# A nanobody at the histidine face of a globin

A histidine sits at the centre of this site, on a helix that presents both acidic and nonpolar side chains to the binder. It belongs to the target, a globin domain-containing protein from the IRL clade.

Target: MVCFTEEQEYLVNSSWETFKKNIPQLSIYFYTLILEKVPDAKDMFSFLKNIDGIPHNNSTLEAHAELIFEMTRDSAVQLRAKGKVDVADDVTLEYLGSVHVQKGVIDLHFMVFKEAMLKTIKKAVEDKWSEELDCAWGKAYDELAAAIKKAMGWL

Starting nanobody: QVQLVESGGGLVQAGGSLRLSCAASRSSSIIRLMGWYRQAPGKQRELVADIRKNGRSNYADSVKGRFTIARDNAKNTAYLQMNSLKPEDTAVYYCNAFVGGGFGFYLWGQGTQVTVSS

Modelled complex:
Amino acid sequence: MVCFTEEQEYLVNSSWETFKKNIPQLSIYFYTLILEKVPDAKDMFSFLKNIDGIPHNNSTLEAHAELIFEMTRDSAVQLRAKGKVDVADDVTLEYLGSVHVQKGVIDLHFMVFKEAMLKTIKKAVEDKWSEELDCAWGKAYDELAAAIKKAMGWL
Amino acid sequence: QVQLVESGGGLVQAGGSLRLSCAASRSSSIIRLMGWYRQAPGKQRELVADIRKNGRSNYADSVKGRFTIARDNAKNTAYLQMNSLKPEDTAVYYCNAFVGGGFGFYLWGQGTQVTVSS
Repeated sequence: MVCFTEEQEYLVNSSWETFKKNIPQLSIYFYTLILEKVPDAKDMFSFLKNIDGIPHNNSTLEAHAELIFEMTRDSAVQLRAKGKVDVADDVTLEYLGSVHVQKGVIDLHFMVFKEAMLKTIKKAVEDKWSEELDCAWGKAYDELAAAIKKAMGWL
Repeated sequence: QVQLVESGGGLVQAGGSLRLSCAASRSSSIIRLMGWYRQAPGKQRELVADIRKNGRSNYADSVKGRFTIARDNAKNTAYLQMNSLKPEDTAVYYCNAFVGGGFGFYLWGQGTQVTVSS
């Protein structure tokens, strides 16, 4: 059971609202960070394959980033409300459909996305960043990742 | 499994209108983006318009002001209203949806012929 405080939920919710105000630029930053760490991941993203660099004004790129941050924010809400994160079966099937099922590939995905997400939130909130905000997003993401892996039968 | 069921299309005179529909066969909870691409003979497939769950839309420059995309999340359906049609709009129009889980992937409809005669 993971403890999630009212303050942590508030910080995630308020920074999520700030993130939403600048999704075009923040989403580009997010994928830039991912590709700096793992350049070969570019071919794994359906919306980045066969394109030079990271496209500007790309609806799919923005929708993908928005979904990941929204799912993580929803995890924080679930953790506060009930102490655990549940994922729908169709989310599990999407992961299987978009990635060849190898534990190493999935672990790399979650690890790289987490680091990029935390840095992106830091950029979004600027001087309102705090260690507690960073911890809250990280906890919510870790529980989301664990729930997805469990639903896939890897935990 | 989500499938996209397209309807609409056909033959129309220049200046006329058509309305395309695209319905997802199951829940829209995992479909973040719906839209249309088109492909004319001898040309590459190009984006026409897309729309997010929150209603924010994007259009190719060649169709701005003439085409309108809308989405009914309760019916898992997107609509493309095509007005002031020109012969250069003649193409096969493919409904497209983006599913965002993992690394993301696309779903495609079967395609609907739109022919605009002068």

That histidine is the target's H64. Numbering is sequential along each chain and follows no antibody scheme. Every structure and effect on binding here is a computed estimate, and none has been measured. Each variant is built on the template, the best design so far, and compared with it. Substitutions always refer to the binder.

## The face around target H64 and E66

Problem. Binder F98, in CDR3, rests against target F47, T60 and H64. What does F98Q do?

Solution. The variant ranks far worse and is dropped. The prediction cannot place it reliably on the target, so its contacts are unknown. A polar amide probably cannot replace the broad ring lying against the target's aromatic residues.

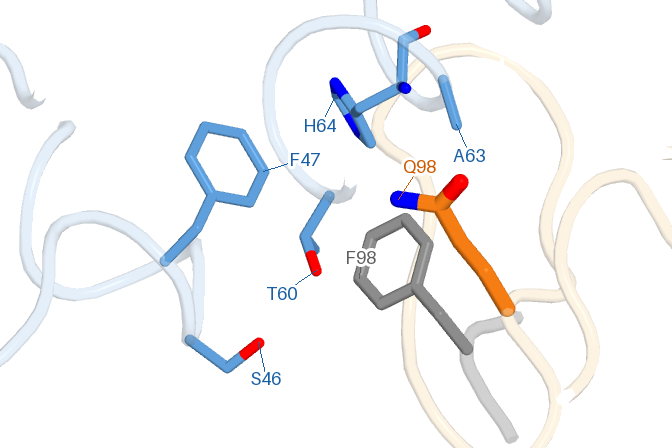
F98Q near target F47, T60 and H64, with the old side chain gray, the new one orange and target residues blue. Each close-up shows one of several predicted models, with close polar atoms joined by dashes; the discussion ignores those that don't recur across predictions.

Problem. N54, in CDR2, has no lasting contact with the target. How does N54L fare?

Solution. It outperforms the template in silico and replaces it. The leucine lies against target W16 and E66, likely burying nonpolar surface that asparagine left unused. CDR1 also gains hydrogen bonds to target D90.

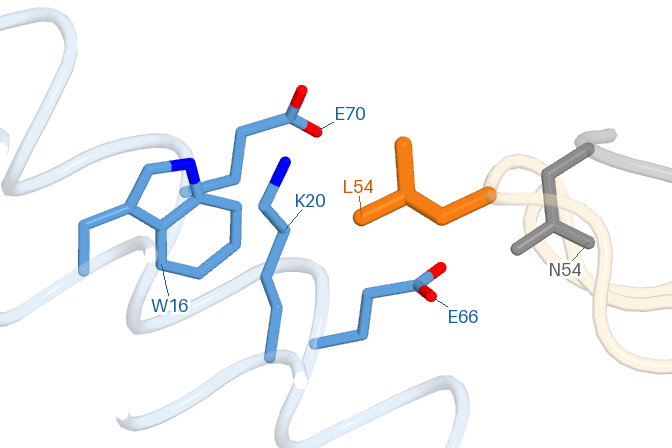
N54L with target W16, K20, E66 and E70.

Problem. R32, in CDR1, lies along target A63, E66 and L67 and forms salt bridges with E66 and E70. What follows from R32M?

Solution. Computed binding goes down sharply, and the template stays. Methionine still touches E66 and L67, but the salt bridges from this position vanish, as do CDR1's hydrogen bonds to D90. It seems to keep much of arginine's bulk without the compensating charge.

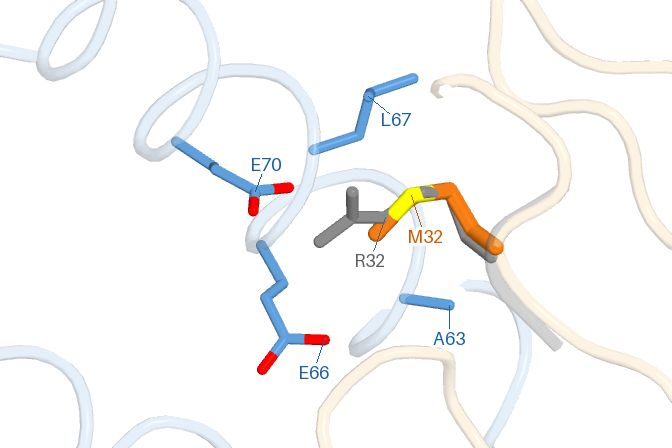
R32M with target A63, E66, L67 and E70.

Problem. Binder S29 hydrogen-bonds to target D90, N58 grazes target S59, and G100 skims target H64 and L67. What happens with S29R/N58V/G100T?

Solution. This variant comes out behind in the prediction and is set aside. R29 trades D90 for a salt bridge with target D74 and contact with L67 and M71. V58 remains marginal, while T100 presses against target A63 and H64, and binder F98 loses H64. The threonine may crowd the centre, but no substitution can be singled out.

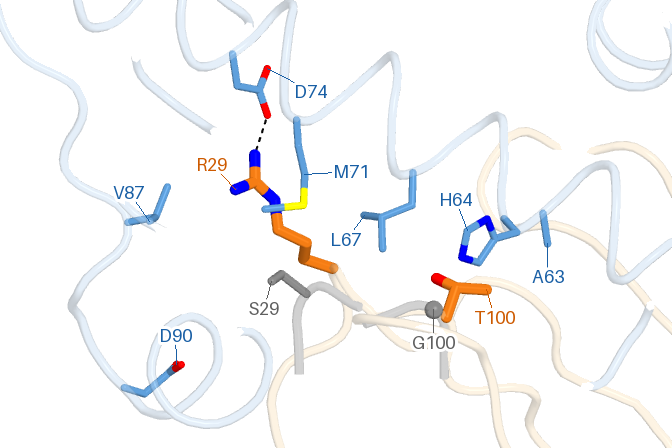
S29R and G100T with target A63, H64, L67, M71, D74 and D90.

Problem. R32T puts a short, branched side chain in place of the arginine paired with target E66 and E70. How does it rank?

Solution. It ranks worse, so the template is unchanged. Threonine touches target A63 and L67, and CDR1 moves from D90 toward T92. These contacts apparently do not repay the lost salt bridges.

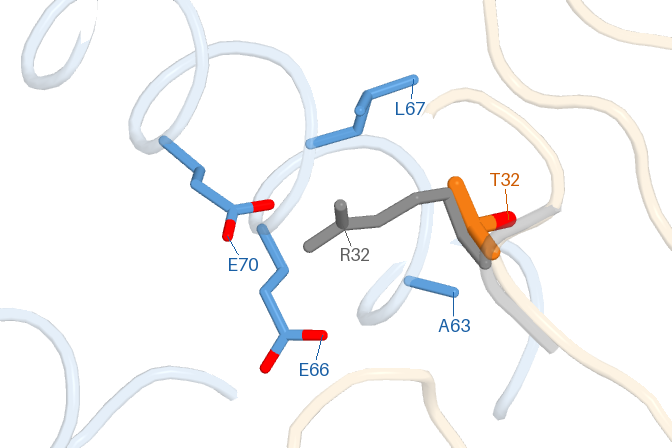
R32T with target A63, E66, L67 and E70.

## The rim at target S46 and its neighbours

Problem. Y106, in CDR3, lies against target S46 and T60 and hydrogen-bonds to T60. What is the effect of Y106L?

Solution. Computed binding is about the same, and the substitution is not kept. Leucine only brushes T60 and cannot make the hydrogen bond, which suggests that the tyrosine's contacts contribute little.

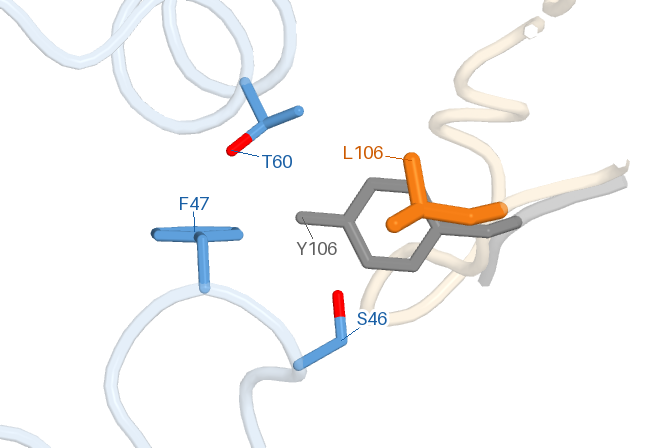
Y106L with target S46, F47 and T60.

Problem. Binder F105, also in CDR3, leans on target E94. How does F105L compare?

Solution. It underperforms in silico and is discarded. Leucine makes only glancing contact with target S46 and Y95, and CDR1 loses its hydrogen bonds to D90. The larger, flat ring may be better at bracing the loops against this edge.

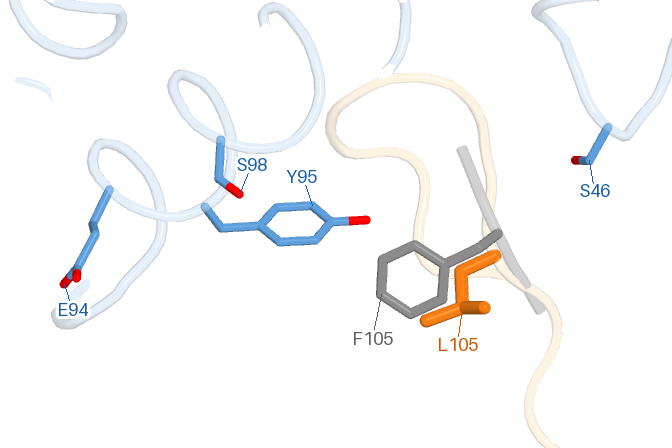
F105L with target S46, E94, Y95 and S98.

Problem. D50, in CDR2, hydrogen-bonds to target S59, the backbone of binder G104 bonds to target S46, and Y106 touches S46 and T60. What does D50S/G104S/Y106L do?

Solution. The variant falls far behind in the prediction and is dropped. No dependable binding arrangement emerges. Since Y106L alone was neutral, suspicion falls on the other substitutions or on the combination. Serine might be too short at 50, or might disturb a turn that needs glycine at 104.

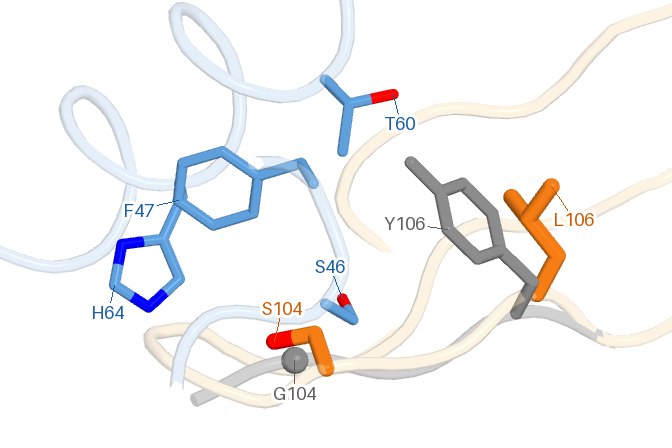
G104S and Y106L laid onto the template's pose, with target S46, F47, T60 and H64.

## The helix from target T60 to E70

Problem. R32A cuts the arginine spanning target A63, E66, L67 and E70 back to a methyl group. What happens to computed binding?

Solution. It goes up by a large margin, and this variant becomes the template. Alanine sits against A63 and L67, and the nanobody shifts on the target. CDR1 gives up D90, while binder R26 meets target V91 and binder I30 meets T92 and Y95.

Size alone cannot explain the series, since arginine beat both methionine and threonine. One reading is that arginine offsets its bulk with salt bridges, the other two take up room without that benefit, and only alanine is small enough to allow a better fit.

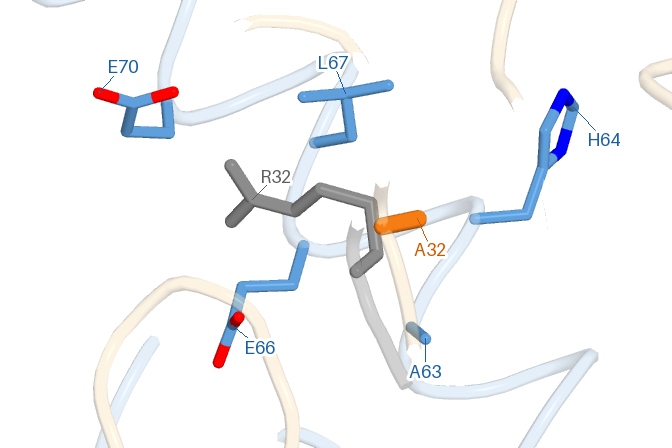
R32A with target A63, H64, E66, L67 and E70.

Problem. In this template, binder G100 just reaches target L67. What does G100A change?

Solution. The ranking hardly moves, and glycine stays. Alanine skims target L67 and L96, so there appears to be room for a methyl group but little for it to bury.

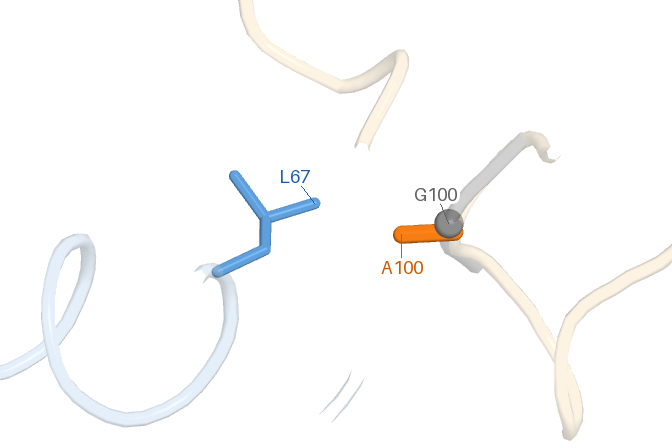
G100A with target L67.

Problem. Y106E places a negative charge where the tyrosine touches target S46 and hydrogen-bonds to T60. How does it fare?

Solution. It comes out level in the prediction and is not adopted. Glutamate makes only faint contact with S46. With leucine also tolerated, this looks like a peripheral position where a charge can stay in water.

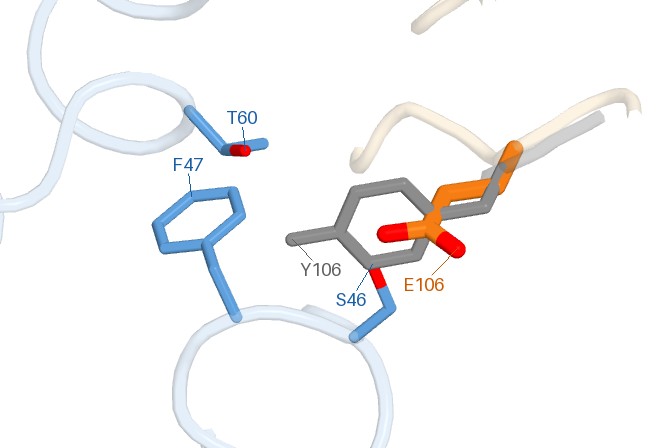
Y106E with target S46, F47 and T60.

Problem. R52, in CDR2, touches target I23 and A63 and forms salt bridges with E62 and E66. What follows from R52T?

Solution. Computed binding holds steady, and the template remains. Threonine touches A63 and hydrogen-bonds to E66, while binder R56 takes over the salt bridges to both glutamates. That handover probably explains why the lost charge costs so little.

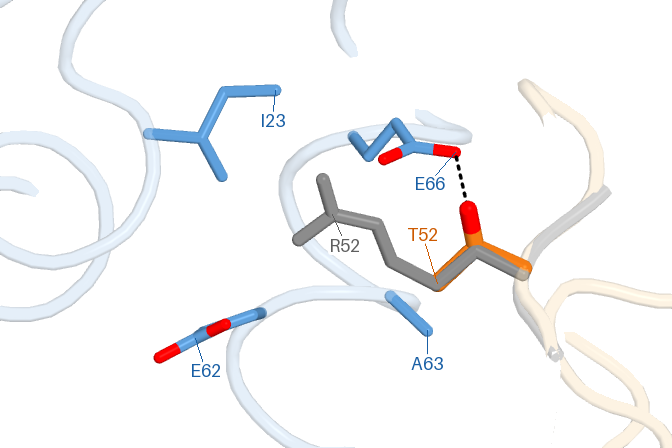
R52T with target I23, E62, A63 and E66.

## The pocket by target H100 and the surrounding surface

Problem. Binder S28 has no consistent target contact, R52 pairs with target E62 and E66, and G102 makes backbone hydrogen bonds to target H64 and H100. How does S28G/R52S/G102L rank?

Solution. It ranks better and is the new template. G28 stays clear of the target, and S52 hydrogen-bonds to E66. L102 keeps the backbone bonds and adds a side chain against target H100, H109, F110 and F113. Filling this largely aromatic pocket is a plausible source of the gain, although no variant tests G102L alone.

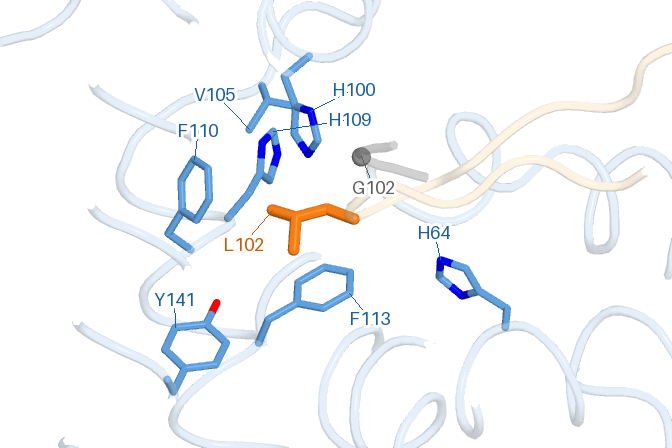
G102L with target H64, H100, H109, F110 and F113.

Problem. Binder L54 now lies against target W16, K20 and E66, with a backbone hydrogen bond to E66. What does L54M do?

Solution. The variant performs much like the template in silico, so leucine stays. Methionine keeps W16 and E66 and exchanges K20 for E70. Either nonpolar side chain seems able to cover the tryptophan.

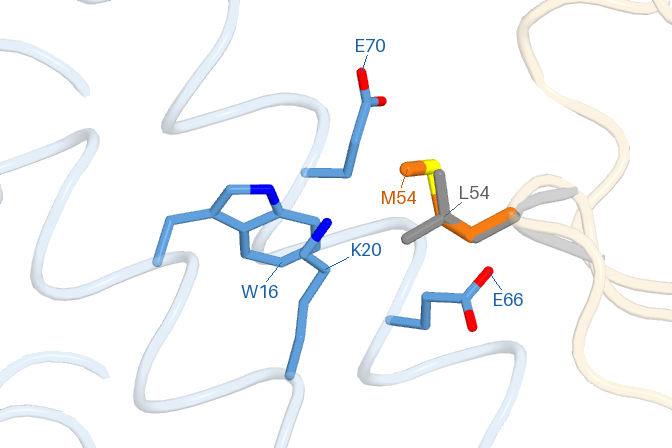
L54M with target W16, K20, E66 and E70.

Problem. Binder L102 sits among target H100, H109, F110 and F113. What is the effect of L102F?

Solution. The two designs rank about equally, and leucine is retained. Phenylalanine preserves those contacts and the backbone bonds, and also reaches target V105. The pocket accepts a ring, but leucine may already capture most of the benefit.

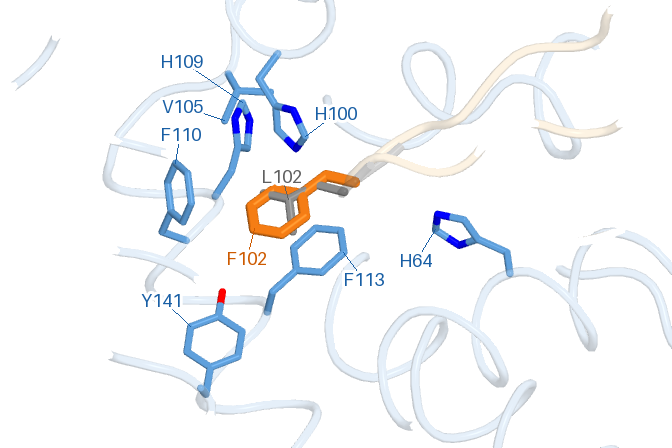
L102F with target H100, V105, H109, F110 and F113.

Problem. Binder F103, in CDR3, is surrounded by target A41, M44, F45, K103, V105, H109 and F113. What happens with F103A?

Solution. The variant is predicted to bind more weakly and is dropped. Alanine keeps only target M44 and K103, and CDR1 loses contacts too. Removing the ring likely leaves a nonpolar hollow unfilled.

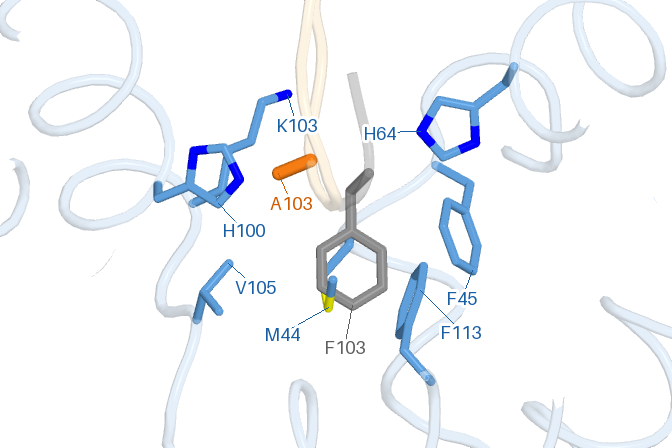
F103A with target M44, F45, K103, V105 and F113.

Problem. N58, in CDR2, now hydrogen-bonds to target S59. How does N58Q compare?

Solution. Computed binding is essentially unchanged, and asparagine stays. Glutamine keeps the bond and lies a little more against S59. Either amide seems to serve.

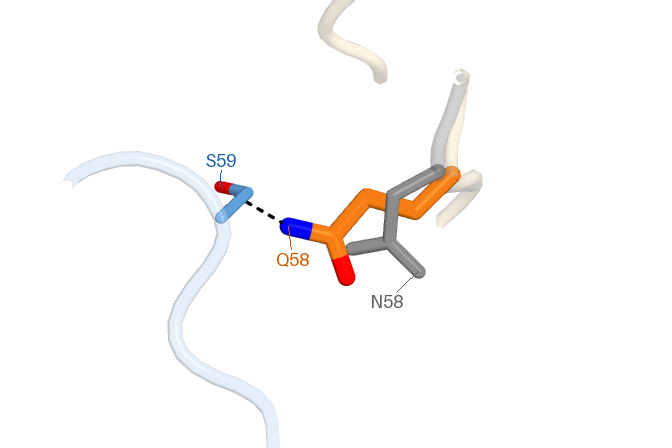
N58Q with target S59.

Problem. Y106F removes the hydroxyl from the tyrosine that touches target S46 and hydrogen-bonds to T60. What results?

Solution. The prediction is a near tie, and the template stands. The ring still lies on S46 and T60, without the hydrogen bond. As with leucine and glutamate, that bond appears dispensable.

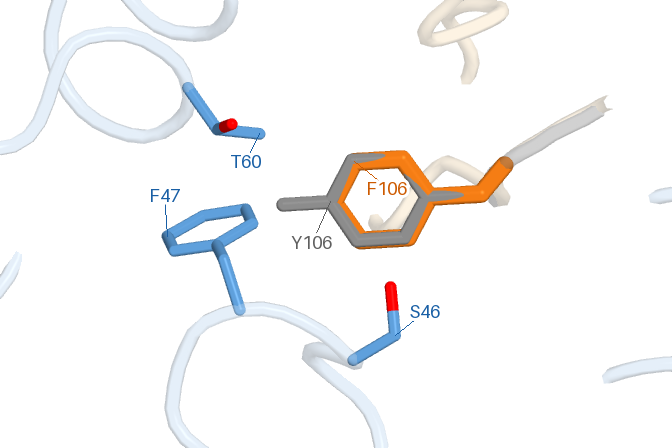
Y106F with target S46, F47 and T60.

## The whole interface

The best design carries S28G/R32A/R52S/N54L/G102L. It ranks far better than the starting nanobody, and its interface is predicted with confidence.

Final nanobody: QVQLVESGGGLVQAGGSLRLSCAASRSGSIIALMGWYRQAPGKQRELVADISKLGRSNYADSVKGRFTIARDNAKNTAYLQMNSLKPEDTAVYYCNAFVGGLFGFYLWGQGTQVTVSS

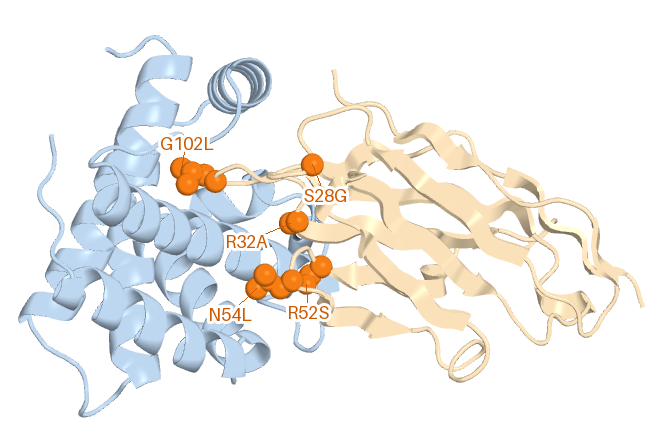
The final complex, with the target pale blue, the binder pale orange and side chains that differ from the start as orange spheres.

The predictions favor a binder that brings nonpolar side chains to this target's aromatic surfaces. In CDR3, that means phenylalanine at 98 against target F47 and H64, at 103 beside target M44, F45 and F113, and at 105, which ends up on target Y95 and V99. Leucine or phenylalanine at binder 102 fills the pocket by target H100 and F110, while its backbone bonds to the histidines.

Along the target's acidic helix, the predictions favor alanine at binder 32 against A63 and L67, and leucine or methionine at 54 over W16. Binder K53 and R56 supply salt bridges to target E70, E62 and E66, and with R56 present a small hydroxyl side chain suffices at 52. Binder 106 tolerates varied chemistry, 58 takes either amide, and 100 accepts glycine or alanine.

The substitutions to avoid, by these predictions, are glutamine at 98, smaller side chains in place of the rings at 103 and 105, and methionine or threonine at 32. Binder D50 and G104 are prudently left alone, though the evidence against changing them comes only from a combined variant.